# Shaping a minibinder against a uracil-DNA glycosylase-like domain

A tryptophan in a surface loop marked the binding site on this target, a uracil-DNA glycosylase-like domain-containing protein from Lactobacillaceae. Around it lay serines, an asparagine and several charged side chains. The binder was a helical protein of 93 residues. All structures and outcomes here were computed, and none was checked by experiment.

Target sequence: MRNPKFNSMDSWAIWDIPDTDLTNKTPDERQKLFGDNYQPNHSPSEKLNKDLDAKLKSSKYVIAGMNPGNAASEQPVEPFSNFHGAKKSADYRLAAALYGTEIWGSFMTDVSSTIESKSDKVKITQNDVEKFENHLDELGIPDDVTIIALGTKTFDALNKFAKRDVKKIYHYSRSNGWWKAERVHGQIEDILNK

Starting binder sequence: MTEEEVAEKLMNIILKYARKEAKKLGISEEEVEDALDILSKSEEAEKAYDEIEKEVNEDEDPDSDEIIDKLMEDGIVGGVIDNLVKILKERQQ

This is the structural model for those sequences.
């Protein structure tokens, strides 16, 4: 049986790191290197230490997606695999943006349990946000963490209904041409300086 | 020619249309950016990107203008634009 505290949407913002010097790379160059190094179906579980309760209780950030995609309709296969599937999902874009910041390694989950890949059609309700907040409370995540919403629809719902502080970055979807590594770098710096 | 180069041309076309509609509706640039972000998670946007991937990978010498023209003729670009306009109107106050 899995740890009863976690559900199939729960994950962590931890990815494989390119085995190269990133020191003098631009955000675009880092994003390319993370993409080239991406291992499909890698698992955050292998990168976590054994005291997850302490990690949750010391959280400063939580990353929130909107809802799981259609692939989540099957029973869970590996713990914490949400967000860490295929290169086509483009989560390496988020990895590159977060690496080297204190946001890296944060707990990460979805707000709604609605399984739908076309998220523009999903509506997040007040009840969804309340369940999300209760889940964070049950995990022992502090009330003063900043929730980082992935995308505008997630942000709008959380900003309206959540009790914790909420900030937004653009969604990292490969279909989002508005995602530019430099632009998102700026969003993250703004979050960190507040 | 890469998938990214074709996708960038498509995004510029969508952005030009979005700005035209935003001016007509009195919508700010920030709201245009938000609408594009929402659009990226739509069935229409995913279909367009899937078709770009297909065309680039199946052609020995892919031409971005020809791919974009095909997407326009097939109604794919029109579908993306229709959804964008819907998003912009729904977010208008």
């Amino acid at each position: 049986m899995r740890n009863p505290k976690f559900n199939s949407m729960d994950s962590w913002a931890i990815w494989d790191i390119p085995d190269t010097d990133l020191t003098n790379k631009t955000p675009d160059e880092r994003q390319k290197l993370f993409g080239d190094n991406y291992q499909p179906n890698h698992s955050p579980s292998e990168k976590l230490n054994k005291d997850l309760d302490a990690k949750l209780k010391s959280s400063k950030y939580v990353i929130a997606g909107m809802n799981p995609g259609n692939a989540a309709s099957e029973q869970p296969v590996e713990p914490f695999s949400n967000f860490h599937g295929a290169k086509k999902s483009a989560d390496y874009r988020l990895a590159a943006a977060l690496y080297g910041t204190e946001i890296w390694g944060s707990f990460m989950t979805d707000v709604s349990s609605t399984i739908e890949s076309k998220s523009d059609k999903v509506k997040i309700t007040q009840n969804d946000v309340e369940k999300f907040e209760n889940h964070l409370d049950e995990l022992g995540i502090p009330d003063d963490v900043t929730i980082i919403a992935l995308g505008t629809k997630t942000f709008d719902a959380l900003n309206k209904f959540a009790k914790r502080d909420v900030k937004k970055i653009y969604h990292y979807s490969r279909s989002n041409g508005w995602w530019k590594a430099e632009r998102v770098h700026g969003q993250i710096e703004d979050i960190l300086n507040k | 020619m890469t998938e990214e180069e074709v996708a960038e041309k498509l995004m510029n076309i969508i952005l030009k249309y979005a700005r035209k509609e935003a001016k007509k509706l009195g919508i700010s640039e920030e709201e245009v950016e938000d609408a594009l972000d929402i659009l990226s998670k739509s069935e229409e946007a995913e279909k367009a990107y899937d078709e770009i991937e297909k065309e680039v990978n199946e052609d020995e010498d892919p031409d971005s203008d020809e791919i974009i023209d095909k997407l326009m003729e097939d109604g794919i670009v029109g579908g993306v634009i229709d959804n964008l306009v819907k998003i912009l109107k729904e977010r208008q106050q």

At the start, the binder's Leu15, Glu33 and Leu36 gathered around that tryptophan, Trp178. Binder Asp37 hydrogen-bonded to target Thr152, His171 and Asn176, and the loop after helix 2 ran past target Ser119. Three-digit residue numbers always belong to the target. Each trial mutated the best binder so far, called the working design, and was compared with it.

## Helix 5 and the helix 1–helix 2 face

Trial 1 combined R19E and R91Y, and predicted binding was greatly reduced. Position 19 in helix 1 had no steady target contact in either form. In helix 5, Arg91 had formed a salt bridge with Asp156, whereas the uncharged tyrosine only grazed Thr152. Binder Glu53 also lost its salt bridge to target Lys88, and binder Asn83 its hydrogen bond to Asp120. The lost charge pairs plausibly mattered, though neither mutation was tested alone.

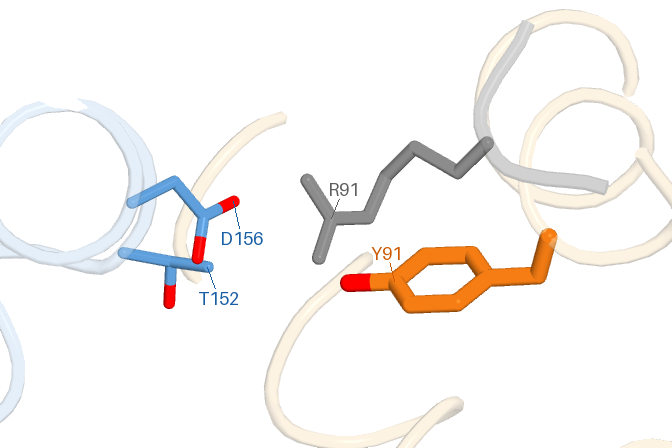
R91Y near target Thr152 and Asp156, with the old side chain in gray, the new one in orange and target residues in blue. Here and below, any dashes link polar atoms that lie close in one sampled model; the text follows the consensus of the predictions, so the two can differ.

Trial 2, M11S with E33L, sharply reduced predicted binding and left no reliable pose. Met11 in helix 1 had rested on Gly177, while Glu33 in helix 2 had lain against Trp178 and hydrogen-bonded to Tyr170. Serine offers less packing surface and leucine cannot make that bond, so either could have contributed.

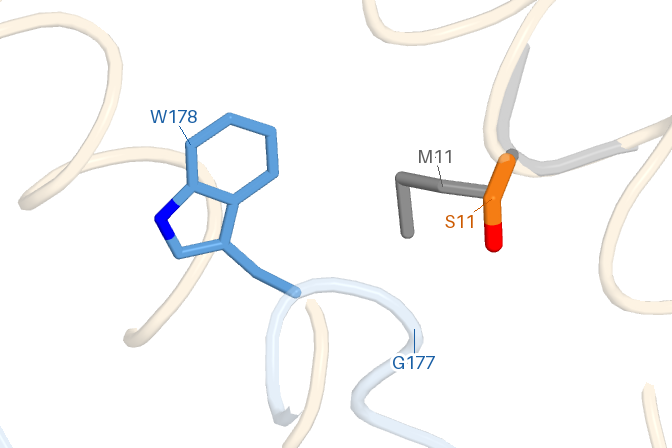
M11S, laid onto the earlier design's pose, beside target Gly177 and Trp178.

With E8Q and D37T in trial 3, predicted binding was again greatly reduced, and the binder could not be placed confidently. Glu8 in helix 1 had only brushed Lys180. Asp37, in helix 2, had bonded to the backbones of Thr152 and His171 and the side chains of Thr152 and Asn176. Threonine lacks the carboxylate for that network, making it the likelier cause.

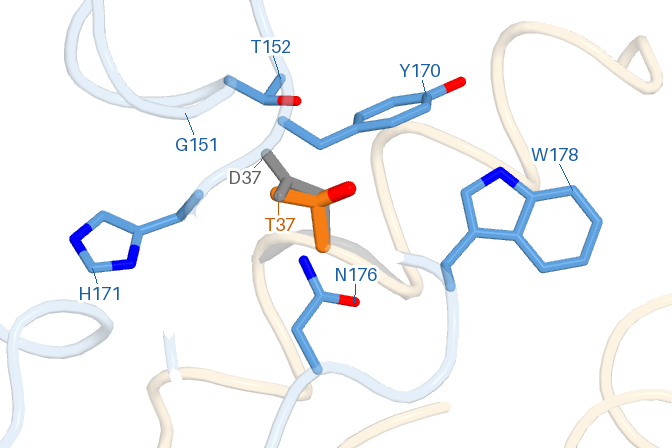
D37T, laid onto the earlier design's pose, among target Thr152, Tyr170, His171 and Asn176.

## The loop after helix 2 and its neighbours

Trial 4 introduced K41G alone and improved predicted binding. Lys41 had leaned on Ser119 and His171. Glycine kept the backbone-to-backbone bond with Ser119 and added backbone bonds to the hydroxyls of Ser119 and Ser175. In helix 3, Glu43 gained a backbone bond to Asp120, and Glu46 a bond to Ser173. Removing a positive side chain near this lysine- and arginine-rich surface may have let the loop settle. K41G entered the working design.

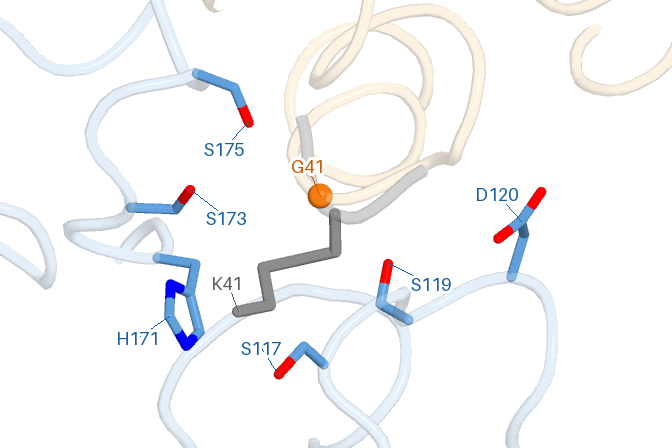
K41G beside target Ser119, His171 and Ser175.

Trial 5 paired M11T with D37L, greatly reducing predicted binding and yielding no trustworthy pose. Met11 had covered Gly177 and Trp178, which the shorter threonine might not reach. Leucine resembles aspartate in shape but cannot accept the hydrogen bonds Asp37 received. Both positions had been changed in earlier large losses, so the blame could not be divided.

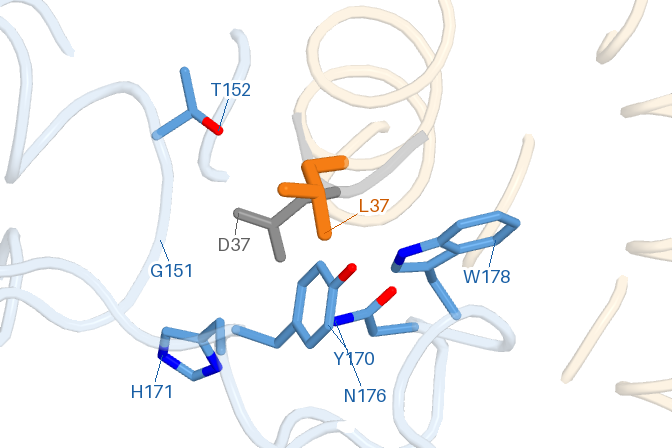
D37L among target Thr152, Tyr170, His171 and Asn176.

The charge-preserving mutations of trial 6, E33D and D37E, reduced predicted binding. Asp33 stayed on Trp178 but exchanged the Tyr170 bond for a salt bridge with Arg183. Glu37 kept the bonds to Thr152 and His171 but missed Asn176, and binder Glu46 let go of Ser173. Side-chain length, as well as charge, seemed to matter along helix 2.

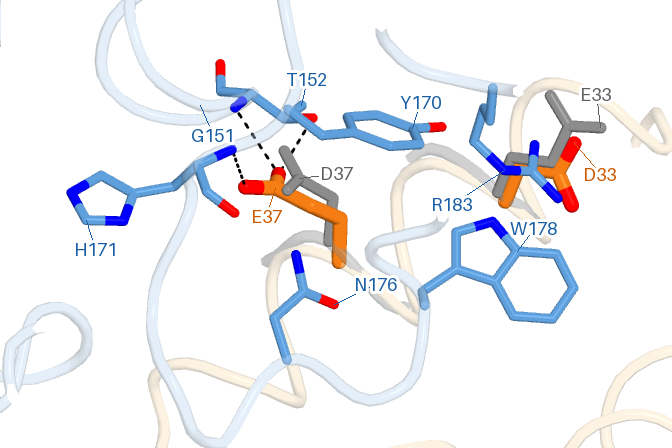
D37E and E33D with target Thr152, Tyr170, His171, Asn176, Trp178 and Arg183.

Predicted binding was also reduced by S40Y in trial 7. Ser40 had touched Asn176 and bonded through its backbone to Ser119. Tyrosine spread over His171, Ser173 and Asn176, but its backbone bond moved to Ser175, and the Glu46 bond to Ser173 disappeared. The ring probably crowded a polar spot where the loop needed to sit close.

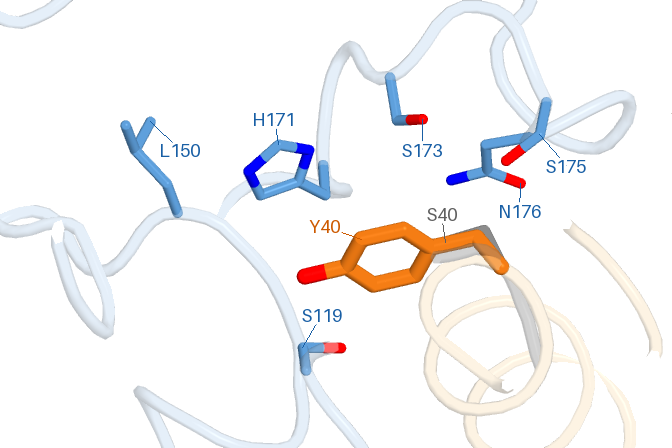
S40Y near target Ser119, His171, Ser173, Ser175 and Asn176.

## Helices 3 and 1 around Ser175

In trial 8, E43L and D50V, both in helix 3, reduced predicted binding. Leu43 retained the packing on Lys118 and the backbone bond to Asp120, but lost the salt bridge to Lys121. Val50 hardly reached Arg174, formerly the charge partner of Asp50. Glu46 also lost its bonds to Ser173 and Ser175. Nonpolar replacements seemed a poor match for this basic patch, though their separate effects were unresolved.

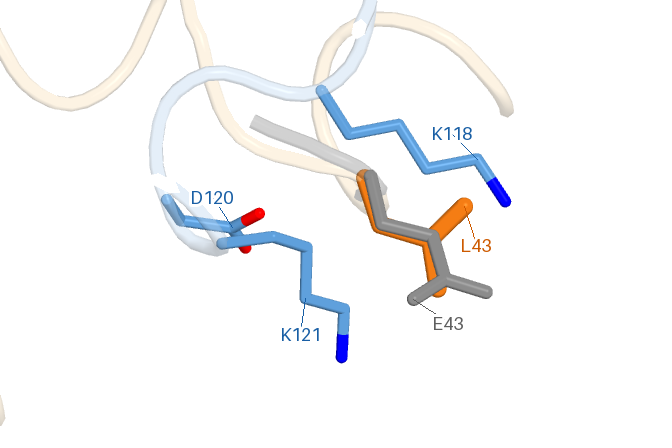
E43L beside target Lys118, Asp120 and Lys121.

Trial 9 brought A7F and E58K, and predicted binding was improved. Ala7 in helix 1 had made no lasting contact, whereas phenylalanine reached Ser175 and Gly177. Glycine leaves backbone exposed for a ring to cover, which may explain the gain. Position 58 in helix 3 stayed off the target, although an indirect effect was possible. Binder Ser42 gained a backbone bond to Ser119, while Glu33 lost its bond to Tyr170. Both mutations were carried forward.

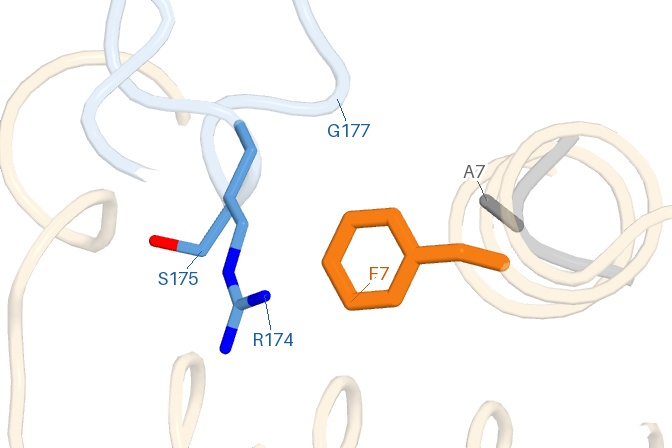
A7F beside target Arg174, Ser175 and Gly177.

L36H and A45L together reduced predicted binding in trial 10. Leu36 in helix 2 had packed on Trp178; histidine touched both Trp178 and Gly177, while Met11 lost Gly177. In helix 3, Leu45 pressed on Ser175, which alanine had only skimmed, and Glu46 stopped packing there. The new side chains appeared to displace existing contacts.

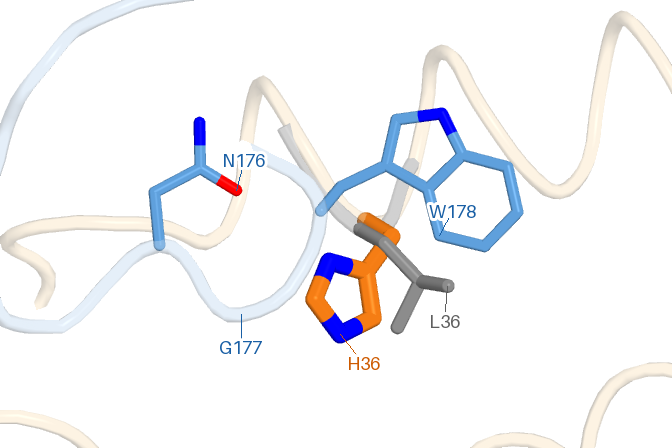
L36H beside target Asn176, Gly177 and Trp178.

Trial 11, F7L with G41M, left predicted binding essentially unchanged. Leucine covered Ser175 and Gly177 as phenylalanine had, suggesting that aromaticity was not essential. Met41 gave up glycine's backbone bonds to Ser119 and Ser175 but lay against His171, while Ser40 found bonds to Ser175 and Asn176. The working design kept Phe7 and Gly41.

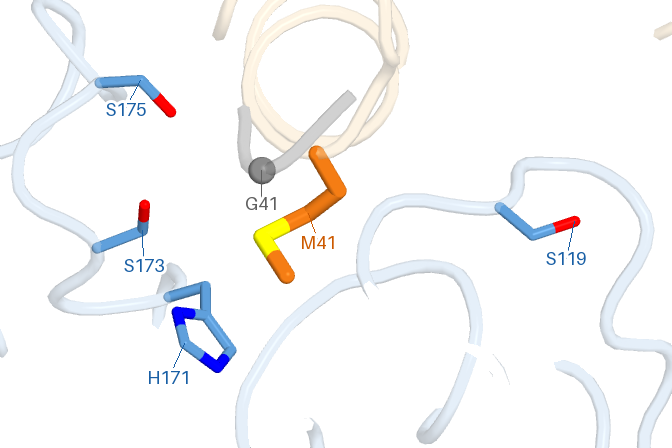
G41M near target Ser119, His171 and Ser175.

A large reduction in predicted binding followed A45Y and N57D in trial 12. Position 57 in helix 3 had no steady contact before or after. Tyr45, unlike alanine, packed on Ser175 and bonded to its backbone, but Glu8 lost a salt bridge to Lys180, Glu33 left Trp178, and Ser40 lost its bond to Ser119. As with leucine, bulk at position 45 may have shifted the binder.

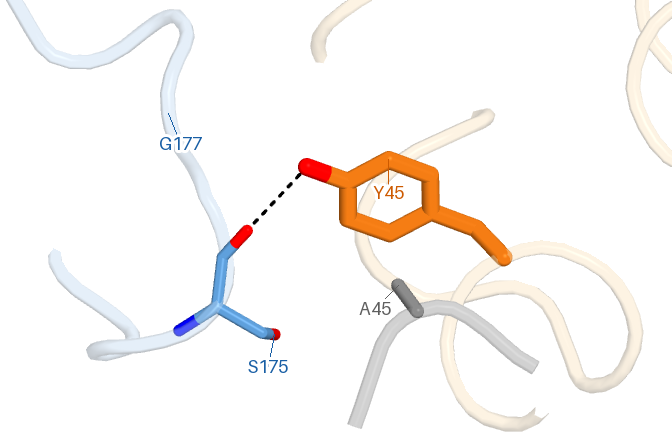
A45Y beside target Ser175 and Gly177.

## The central polar contacts and the rim

Trial 13 joined D37E to S40N and greatly reduced predicted binding. Glu37 reproduced aspartate's hydrogen bonds, and Asn40 bonded to Asn176. However, the loop's backbone bonds from positions 40 and 42 to Ser119, and from Gly41 to Ser175, were lost. The longer side chains may together have pushed the loop out of position.

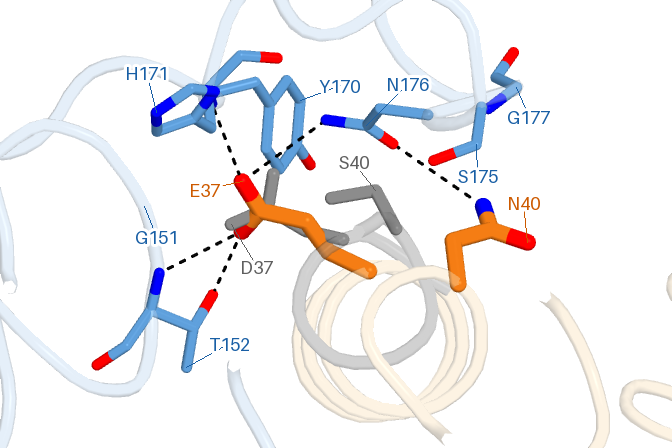
D37E and S40N among target Thr152, Tyr170, His171, Ser175 and Asn176.

E8Q alone, in trial 14, left predicted binding about the same and was not kept. Glutamine traded the Lys180 salt bridge for a hydrogen bond to the Gly177 backbone. This tolerance, though seen in a later design, pointed further toward D37T as the cause in trial 3.

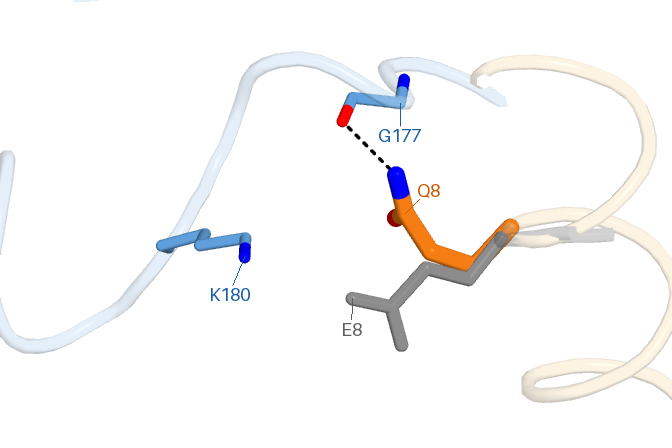
E8Q near target Gly177 and Lys180.

Predicted binding was effectively unchanged by E31S in trial 15. Neither side chain at this helix 2 position made steady contact with the target, and Glu31 stayed.

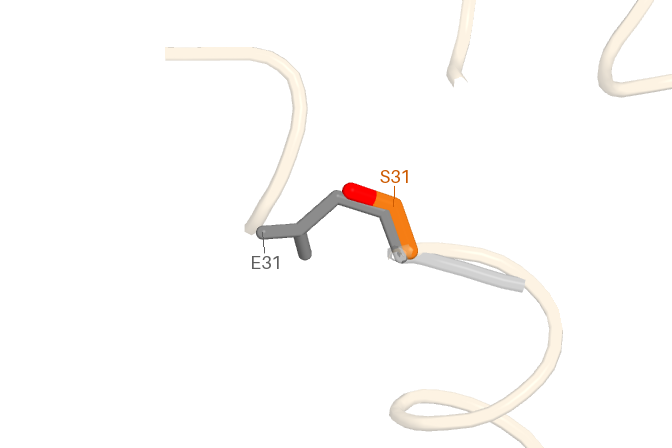
E31S, with no target residue close enough to be drawn.

## The turn into helix 3

Trial 16 combined S40G and E44P and improved predicted binding. Gly40 gave up packing on Asn176 but kept the backbone bond to Ser119. Proline removed a negative charge that had sat close to Asp120, and only grazed that residue. Binder Glu46 gained packing on Lys118, and Tyr49 on Ser175. Less repulsion, a more compact loop or proline's suitability near a helix start could each have helped. Both mutations joined the working design.

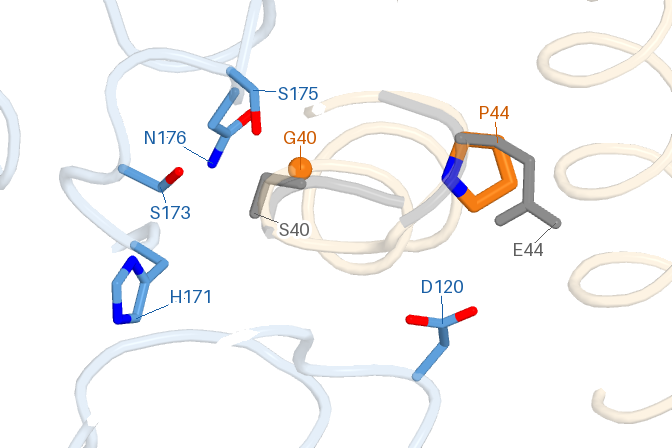
S40G and E44P near target Asp120, His171, Ser175 and Asn176.

Trial 17, E43F, made no appreciable difference to predicted binding and was not retained. Phenylalanine preserved the Lys118 packing and the backbone bond to Asp120. Losing the attraction to Lys121 may have been offset by losing the repulsion from Asp120. Since position 43 tolerated a nonpolar residue here, D50V became the stronger suspect in trial 8.

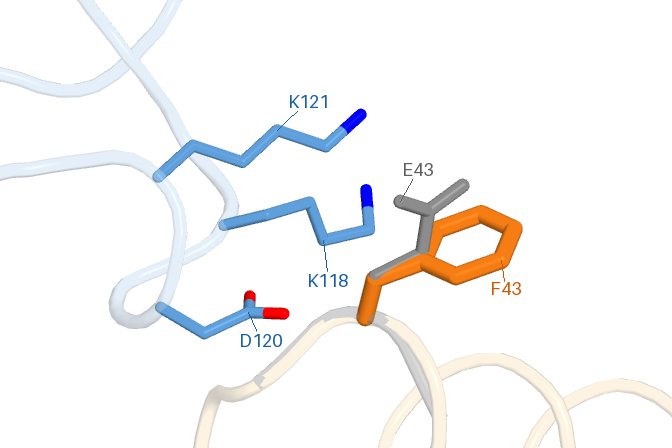
E43F beside target Lys118, Asp120 and Lys121.

With G41M alone in trial 18, predicted binding held steady. Methionine packed on Ser119 and His171 and kept a backbone bond to Ser119, while Gly40 took over bonding to Ser175. Gly41 stayed, but tolerance of a long neutral side chain suggested that lysine's charge, more than its size, had been the original drawback.

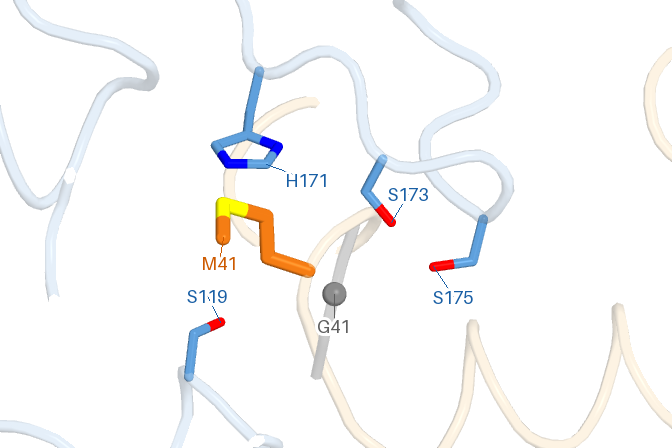
G41M beside target Ser119, His171, Ser173 and Ser175.

## The whole interface

The best design was that of trial 16, carrying A7F, S40G, K41G, E44P and E58K. Its modelled interface was confident, and its predicted binding was greatly improved over the start.

Final binder sequence: MTEEEVFEKLMNIILKYARKEAKKLGISEEEVEDALDILGGSEPAEKAYDEIEKEVNKDEDPDSDEIIDKLMEDGIVGGVIDNLVKILKERQQ

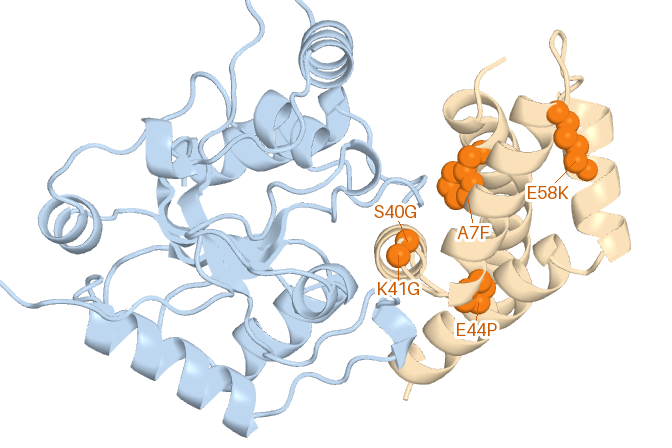
The final complex, with the target in pale blue, the binder in pale orange and side chains that differ from the start as orange spheres.

The predictions favored aspartate at binder position 37, bonded to Thr152, His171 and Asn176; every trial replacing it fared worse, though each included another mutation. They favored nonpolar cover for the target's Ser175–Trp178 stretch, from phenylalanine or leucine at position 7 together with Met11, Leu15 and Leu36. The binder's loop did best presenting its backbone to Ser119 and Ser175, with glycine at 40, glycine or methionine at 41, and proline following at 44.

Around this centre, the favored design kept Glu33 on Trp178 and matched charges: Glu46, Asp50 and Glu53 with Arg174, Asp34 with Lys168, and Arg91 with Asp156. Binder positions 8, 31 and 43 accepted the single substitutions tried. The predictions argued against bulk at position 40 and lysine at 41 and, less directly, against enlarging Ala45, shortening Met11 or removing the charges at 50 and 91.